# Reading a Helical Interface: Substitutions on a Minibinder

The target is a transcriptional regulator from Pseudomonadota; the sequence shown may be one domain of it. The binder is a minibinder of 91 residues.

Target sequence: MDQTVAKKTGSALKRIEGQVRGLQKMIDEDRYCIDIVTQIEAVRAALARVEADLLRQHLQHCVHKAMASRERGEQERVIEELVQVFRRQN

Starting design: SERFEKIIEKLIIVIDVLVENTESPKVAKKLKSIVKELESIKHPSKEAKKTLKKIAEELEKIVKDDPDINELMKKILQELAEVIRKLIKQN

The two are predicted to dock like this:
């Protein structure tokens, strides 16, 4: 994993950790349910962005490596990974 | 519904990666246009299916007609078109 992406991802996950701690406090304070649900949706959206960033970086690396390599094994592996990307989201 | 939107999101991610990895400005422009079309699709609908069919045909045409793409790019574009056609059939 590229060190720049690892740092960005780590920072985003740290912020998400804080958001989850905020949810725990809202529950402890018996806050209004809709406010808690709204904050849960914010956490889910933040996690979805981290997921998308990681997937993009992984695919960028795999495609770049396969295009630089003329080995059929590397190209077949990229195709298999693409198939799995779409199959696993059921 | 969640599955449909997730597949659209992943198609966009993969095609964006291809834009970054093609040396053909012509192909990059076509792929960027396809990304914009995919971004306009929010939910399954008759209109979305027509747009998806158009996109699948555009991808297949790049594979068939564009002399500048390498074999890996052809295989990836063919796989994406197949994913799109399966998505249409399932929704």
């Amino acid at each position: 994993m590229d060190q720049t992406v690892a740092k960005k991802t780590g920072s985003a996950l740290k912020r998400i950790e804080g958001q989850v701690r905020g949810l725990q406090k809202m529950i402890d304070e018996d806050r209004y349910c809709i406010d808690i649900v709204t904050q849960i949706e914010a956490v889910r959206a933040a996690l979805a962005r981290v997921e998308a960033d990681l997937l993009r970086q992984h695919l960028q690396h795999c495609v770049h490596k396969a295009m630089a390599s003329r080995e059929r094994g590397e190209q077949e592996r990229v195709i298999e990974e693409l198939v799995q990307v779409f199959r696993r989201q059921n | 519904s969640e599955r449909f939107e997730k597949i659209i999101e992943k198609l966009i991610i993969v095609i964006d990666v291809l834009v970054e990895n093609t040396e053909s400005p012509k192909v990059a422009k076509k792929l960027k246009s396809i990304v914009k079309e995919l971004e306009s699709i929010k939910h399954p609908s008759k209109e979305a299916k027509k747009t998806l069919k158009k996109i699948a045909e555009e991808l297949e045409k790049i594979v068939k007609d564009d002399p500048d793409i390498n074999e890996l790019m052809k295989k990836i574009l063919q796989e994406l078109a197949e994913v799109i056609r399966k998505l249409i059939k399932q929704n």

The target's site is mostly helical. Its greasy part includes L59, V63, A66, M67, I79, L82 and F86, with polar and charged neighbors such as R56, Q60, H64 and Q75. A loop, R88 to N90, lies at one edge. The binder meets this surface mainly with helix 1 and helix 4.

Both the structures and the outcomes here are computed, not measured: binding is judged from modelled complexes and how their interfaces score. Each trial changes the best design so far, and a substitution is carried forward only if the prediction improves.

## Trial 1: I76N

Q: I76 sits on the binder's helix 4, against the target's L82. In a hypothetical where the best design so far acquires I76N, which direction would binding move?

A: Downward, most likely, and the predicted drop is large. The starting design remains the best. N76 still touches L82, but the binder's L72 loses its contact with the target's M67. A likely reason is that a polar amide is a poor partner for a greasy leucine.

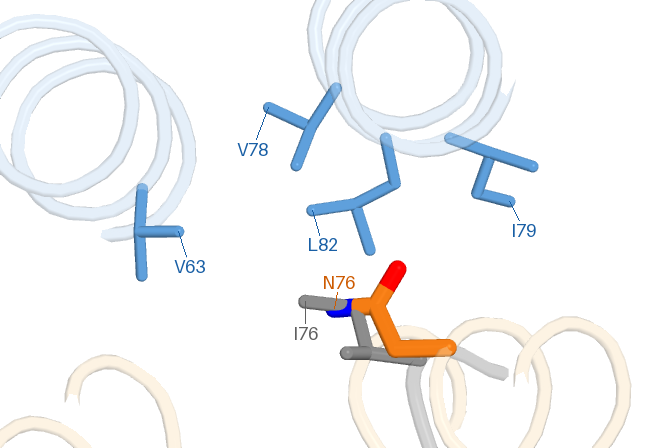
I76N in close-up, with the old side chain gray, the new one orange and the target's V63, V78, I79 and L82 blue. Here and below, any dashes link polar atoms that lie close in one sampled model; some don't hold up in repeat predictions, and the text doesn't count them.

## Trial 2: N70S

Q: N70 lies in the loop before helix 4 and only grazes the target's M67. Should I expect N70S to boost binding?

A: No, expect no change in the prediction, and N70 stays. S70 makes no lasting contact with the target. The original contact is so slight that there is probably little to lose.

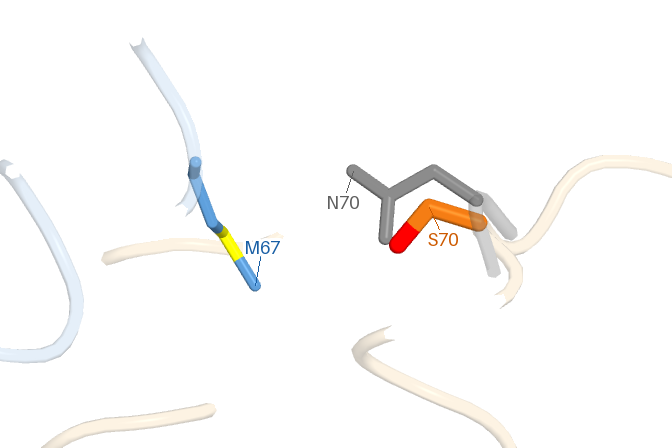
N70S beside the target's M67.

## Trial 3: E20N/H43G

Q: E20, on helix 1, has a marginal contact with the target's Q60, while H43, in a binder loop, has no stable one. With respect to the target, would you kindly let me know whether the E20N/H43G variant is predicted to be an improvement on the best design so far?

A: No, roughly equal, so neither substitution is kept. N20 touches Q60 as lightly as E20 does, and G43 stays out of contact. Both positions seem too peripheral for these substitutions to matter much.

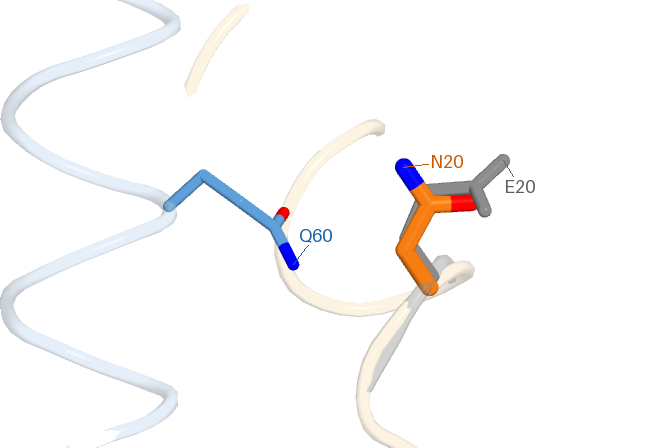
E20N beside the target's Q60.

## Trial 4: E2L/I7K

Q: Both residues are on helix 1. E2 brushes the target's R44, and I7 rests against the target's F86. In a hypothetical where the best design so far acquires E2L/I7K, which direction would binding move?

A: Probably nowhere; the prediction stays flat and the best design is unchanged. L2 loses touch with the target, and K7 keeps only a faint contact with F86. The contacts alone would suggest a loss, so they don't explain the flat result.

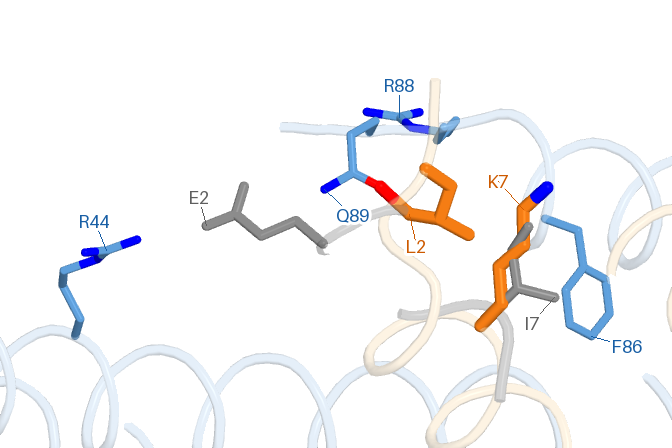
I7K and E2L with the target's R44, F86, R88 and Q89.

## Trial 5: D16E/V83T

Q: D16, on helix 1, forms a salt bridge with the target's R56. V83, on helix 4, lies against the target's F86. Should I expect D16E/V83T to boost binding?

A: No, expect no change; the predicted binding holds level and the pair is not adopted. E16 keeps the salt bridge and T83 keeps its contact with F86. The likely reason is that the negative charge survives at 16, while T83 is close to valine in size.

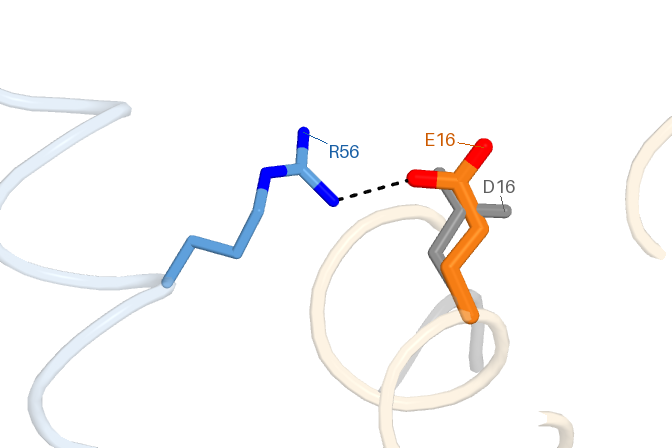
D16E beside the target's R56.

## Trial 6: D16N/E79D

Q: D16 again starts out in its salt bridge with the target's R56, and E79, on helix 4, just reaches the target's V83. With respect to the target, would you kindly let me know whether the D16N/E79D variant is predicted to be an improvement on the best design so far?

A: No, a step backward, and a clear one in the prediction. The best design stands. N16 has no lasting contact with the target, and D79 lightly touches I79 instead of V83. Losing the charge opposite R56 is a plausible cause, though the trial doesn't separate the two substitutions.

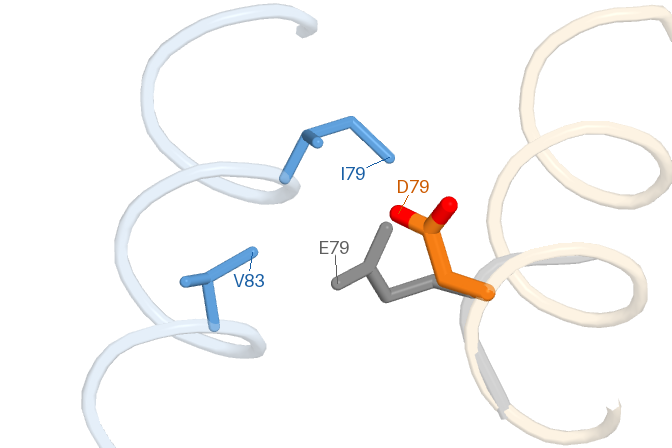
E79D with the target's I79 and V83.

## Trial 7: K10L/V17D

Q: On helix 1, K10 hydrogen-bonds to the backbone of the target's V85 and lies against V85 and F86. V17 nestles against the target's L59, Q60 and V63. In a hypothetical where the best design so far acquires K10L/V17D, which direction would binding move?

A: Downward, most likely, with a large predicted loss, so both are dropped. L10 gains contacts with the target's L55, L59 and Q89, but the hydrogen bond is gone. D17 no longer touches L59. A negative charge among nonpolar side chains probably hurts, although the two effects can't be divided.

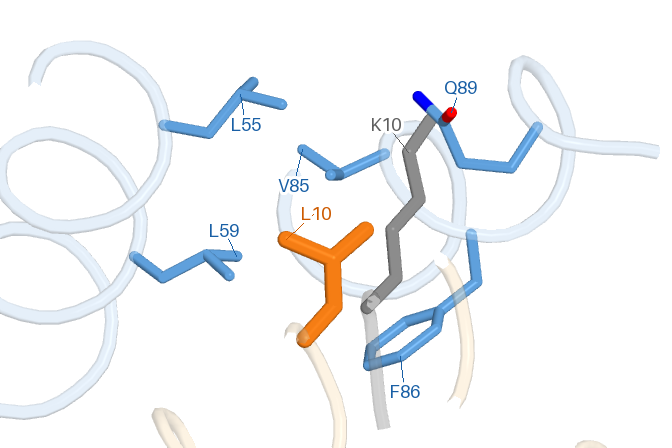
K10L with the target's L55, L59, V85, F86 and Q89.

## Trial 8: V14Q/L72M

Q: V14, on helix 1, sits against the target's L82 and F86. L72, on helix 4, covers the target's A66, M67, Q75 and I79. Should I expect V14Q/L72M to boost binding?

A: No, expect a decline in predicted binding; the best design so far keeps V14 and L72. Q14 touches L59, L82 and F86 and adds a hydrogen bond to the backbone of L82. M72 keeps all of L72's contacts. On paper nothing is lost, so the contacts don't explain the result.

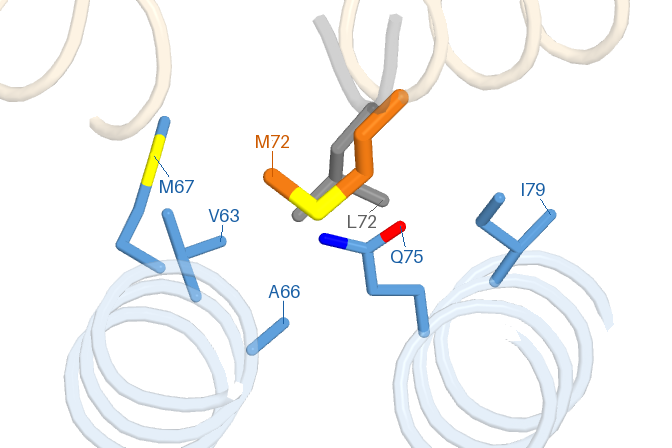
L72M with the target's V63, A66, M67, Q75 and I79.

## Trial 9: I7L/K10Y

Q: I7 rests against the target's F86, and K10 holds its hydrogen bond to the backbone of the target's V85. With respect to the target, would you kindly let me know whether the I7L/K10Y variant is predicted to be an improvement on the best design so far?

A: No, a step backward in the prediction, and neither substitution is retained. L7 and Y10 both reach the target's Q89, and Y10 hydrogen-bonds to it. However, the bond to V85's backbone disappears, and I13 loses its contact with L55. One possible reading is that the new polar contact doesn't make up for the old one.

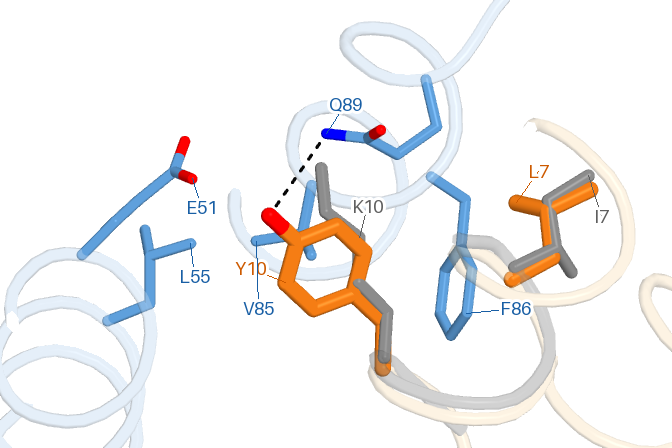
K10Y and I7L with the target's E51, L55, V85, F86 and Q89.

## Trial 10: I13R/L80Q

Q: I13, on helix 1, lies against the target's A52, L55 and R56. L80, on helix 4, lies against the target's F86. In a hypothetical where the best design so far acquires I13R/L80Q, which direction would binding move?

A: Downward, most likely, and far down by the prediction. The best design carries on unaltered. The model can't place R13 or Q80 reliably, so their contacts can't be read. R13 would bring a positive charge near the target's R56, which may contribute.

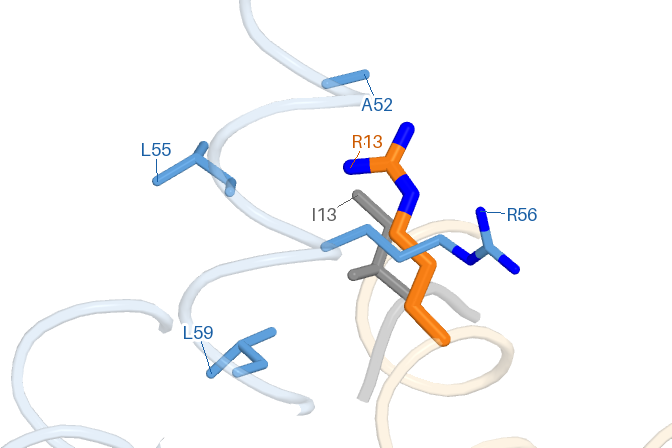
I13R with the target's A52, L55, R56 and L59.

## Trial 11: V17I/L80Y

Q: V17 touches the target's L59, Q60 and V63, and L80 touches the target's F86. Should I expect V17I/L80Y to boost binding?

A: No, expect a decline, a plain one in the prediction, so V17 and L80 remain. I17 keeps every contact, and Y80 adds L82 along with a hydrogen bond to its backbone. Meanwhile I13 loses L55 and V14 loses F86. The extra bulk may disturb these neighbors, but which substitution is responsible is unclear.

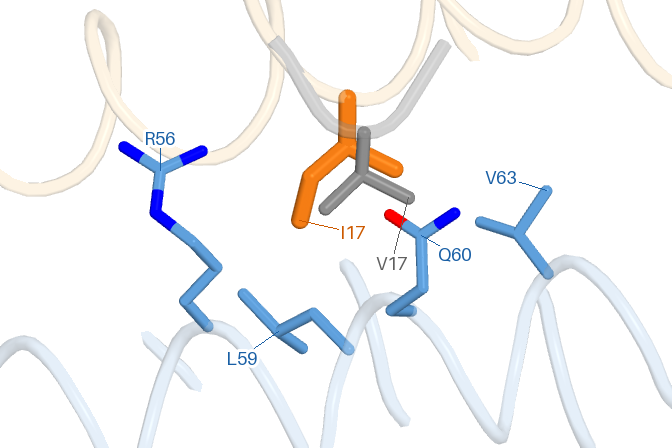
V17I with the target's R56, L59, Q60 and V63.

## Trial 12: L72S

Q: L72 covers the target's A66, M67, Q75 and I79 from helix 4. With respect to the target, would you kindly let me know whether the L72S variant is predicted to be an improvement on the best design so far?

A: Yes, an improvement, and a clear one in the prediction; S72 is carried forward. S72 hydrogen-bonds to the backbone of A66 and still touches A66 and M67, but gives up Q75 and I79. On helix 1, I13 and V14 now reach L59 and L18 reaches V63, while I7 loses F86 and V14 loses L82. The small polar side chain probably helps by making that hydrogen bond.

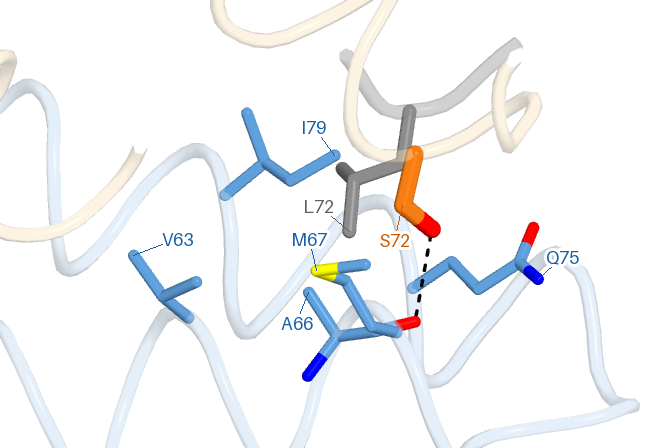
L72S with the target's V63, A66, M67, Q75 and I79.

## Trial 13: V17A/E20R

Q: In the design carrying S72, V17 touches the target's Q60 and V63, and E20 skims Q60. In a hypothetical where the best design so far acquires V17A/E20R, which direction would binding move?

A: Upward, most likely, by a clear predicted margin, and both substitutions are kept. A17 holds the same two contacts and R20 still only skims Q60. Nearby, K10 gains L59, V14 regains L82, and N21 trades V63 for H64. Alanine's smaller size may let the helix settle better, but the pair shares the credit.

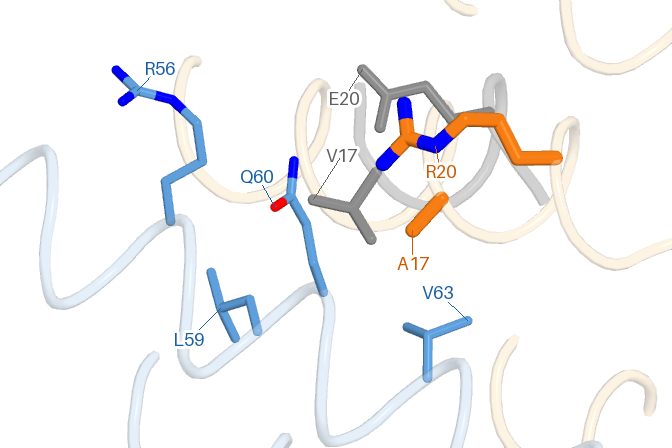
V17A and E20R with the target's R56, L59, Q60 and V63.

## Trial 14: I13F

Q: I13 now rests against the target's R56 and L59. Should I expect I13F to boost binding?

A: No, expect a decline, and a large one in the prediction; I13 stays. F13 touches the same two residues, while K10 loses L59 and N21 gains V63. These modest shifts don't account for so large a drop. The bulk of the aromatic ring is a possible cause.

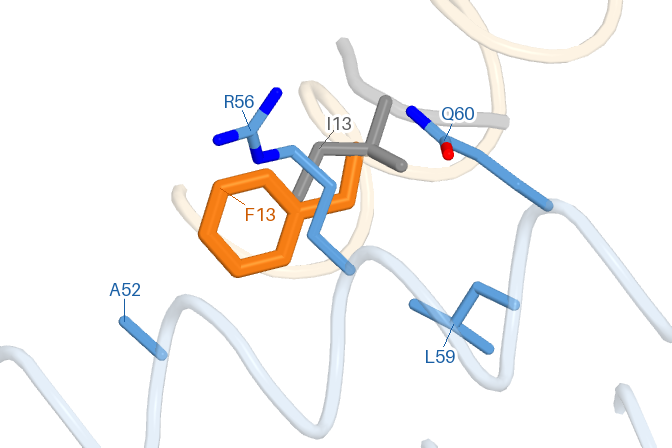
I13F with the target's A52, R56, L59 and Q60.

## Trial 15: V14W/S72M

Q: V14 lies against the target's L59, L82 and F86, and S72 hydrogen-bonds to the backbone of the target's A66. With respect to the target, would you kindly let me know whether the V14W/S72M variant is predicted to be an improvement on the best design so far?

A: No, a step backward, and a large one by the prediction. V14 and S72 are left in place. Neither new side chain is positioned dependably in the model, so no new contacts can be named. Both are bulkier than what they replace, which may be the trouble.

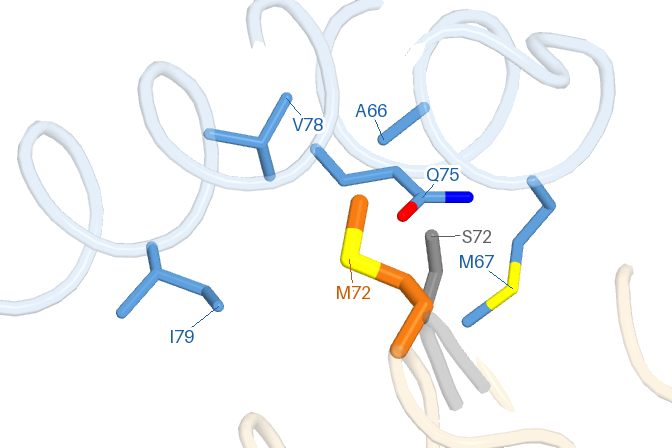
S72M with the target's A66, M67, Q75, V78 and I79.

## Trial 16: R3A

Q: R3, near the start of helix 1, lightly meets the target's F86 and R88. In a hypothetical where the best design so far acquires R3A, which direction would binding move?

A: Probably nowhere; the prediction stays flat, and R3 is retained. A3 has no lasting contact with the target. The arginine's contacts are light to begin with, so removing them likely costs little.

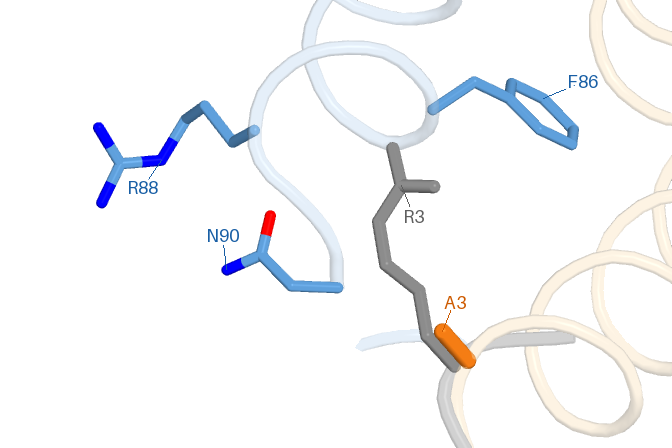
R3A with the target's F86, R88 and N90.

## Trial 17: K6R/K75M

Q: K6, on helix 1, has no stable contact with the target in the current design, and K75, on helix 4, lies against the target's I79. Should I expect K6R/K75M to boost binding?

A: Yes, a boost is likely, a clear one in the prediction, and both are carried forward. R6 hydrogen-bonds to the target's N90, and K10 now bonds to N90's backbone as well. M75 keeps I79, while A17 loses Q60. An uncharged methionine plausibly suits I79 better than lysine does, but the two gains can't be separated.

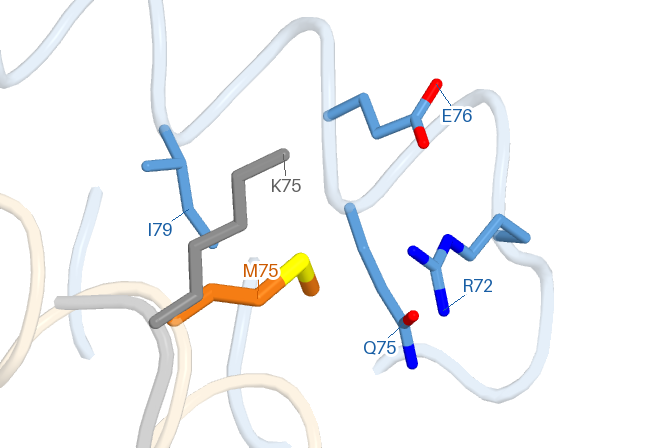
K75M with the target's R72, Q75, E76 and I79.

## The Overall Best

The overall best is the design from trial 17, which carries L72S, V17A/E20R and K6R/K75M. Its predicted binding is far better than the starting design's.

Final design: SERFERIIEKLIIVIDALVRNTESPKVAKKLKSIVKELESIKHPSKEAKKTLKKIAEELEKIVKDDPDINESMKMILQELAEVIRKLIKQN

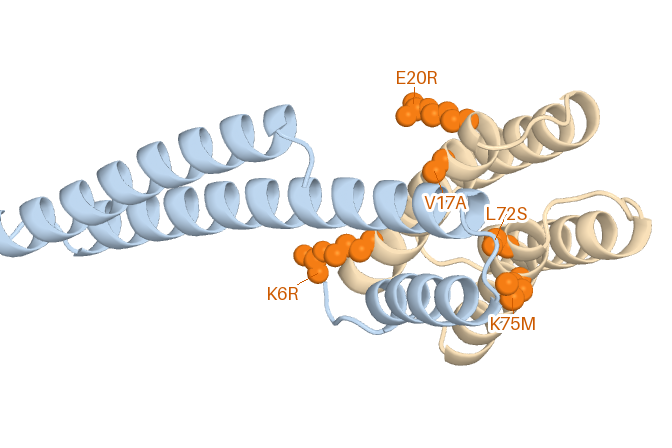
The whole final complex, with the target pale blue, the binder pale orange and the side chains that differ from the start shown as orange spheres.

## What This Target Wants from a Binder

The predictions favor a helix 1 whose nonpolar side chains are modest in size. I13 and V14 meet the target's L59, with V14 also reaching L82 and F86. I13F fails alone, while I13R, V14Q and V14W all fail in pairs. At 17, alanine appears in a favored pair, and isoleucine and aspartate in disfavored ones.

Next to these, K10 is best left as a lysine that hydrogen-bonds to the backbone of V85; both replacements lose that bond and fall, though each has a partner. Position 6 may suit an arginine that can reach N90. At 16, a negative charge looks safer than a neutral amide, but the final design no longer lists the salt bridge to R56, so this lesson is tentative.

On helix 4, position 72 favors a small serine bonded to the backbone of A66, the clearest gain because it is tested alone. Position 76 needs a nonpolar side chain, and 75 may prefer one too, facing I79. L80 belongs against F86, since glutamine and tyrosine both accompany losses.

Positions 2, 3, 7, 20, 43, 70 and 83 tolerate at least some change. What to avoid is polar or charged groups in the greasy center, and added bulk at 13 and probably at 14 and 72. More contacts alone are a poor guide: several variants keep or gain them and are still predicted to bind less well.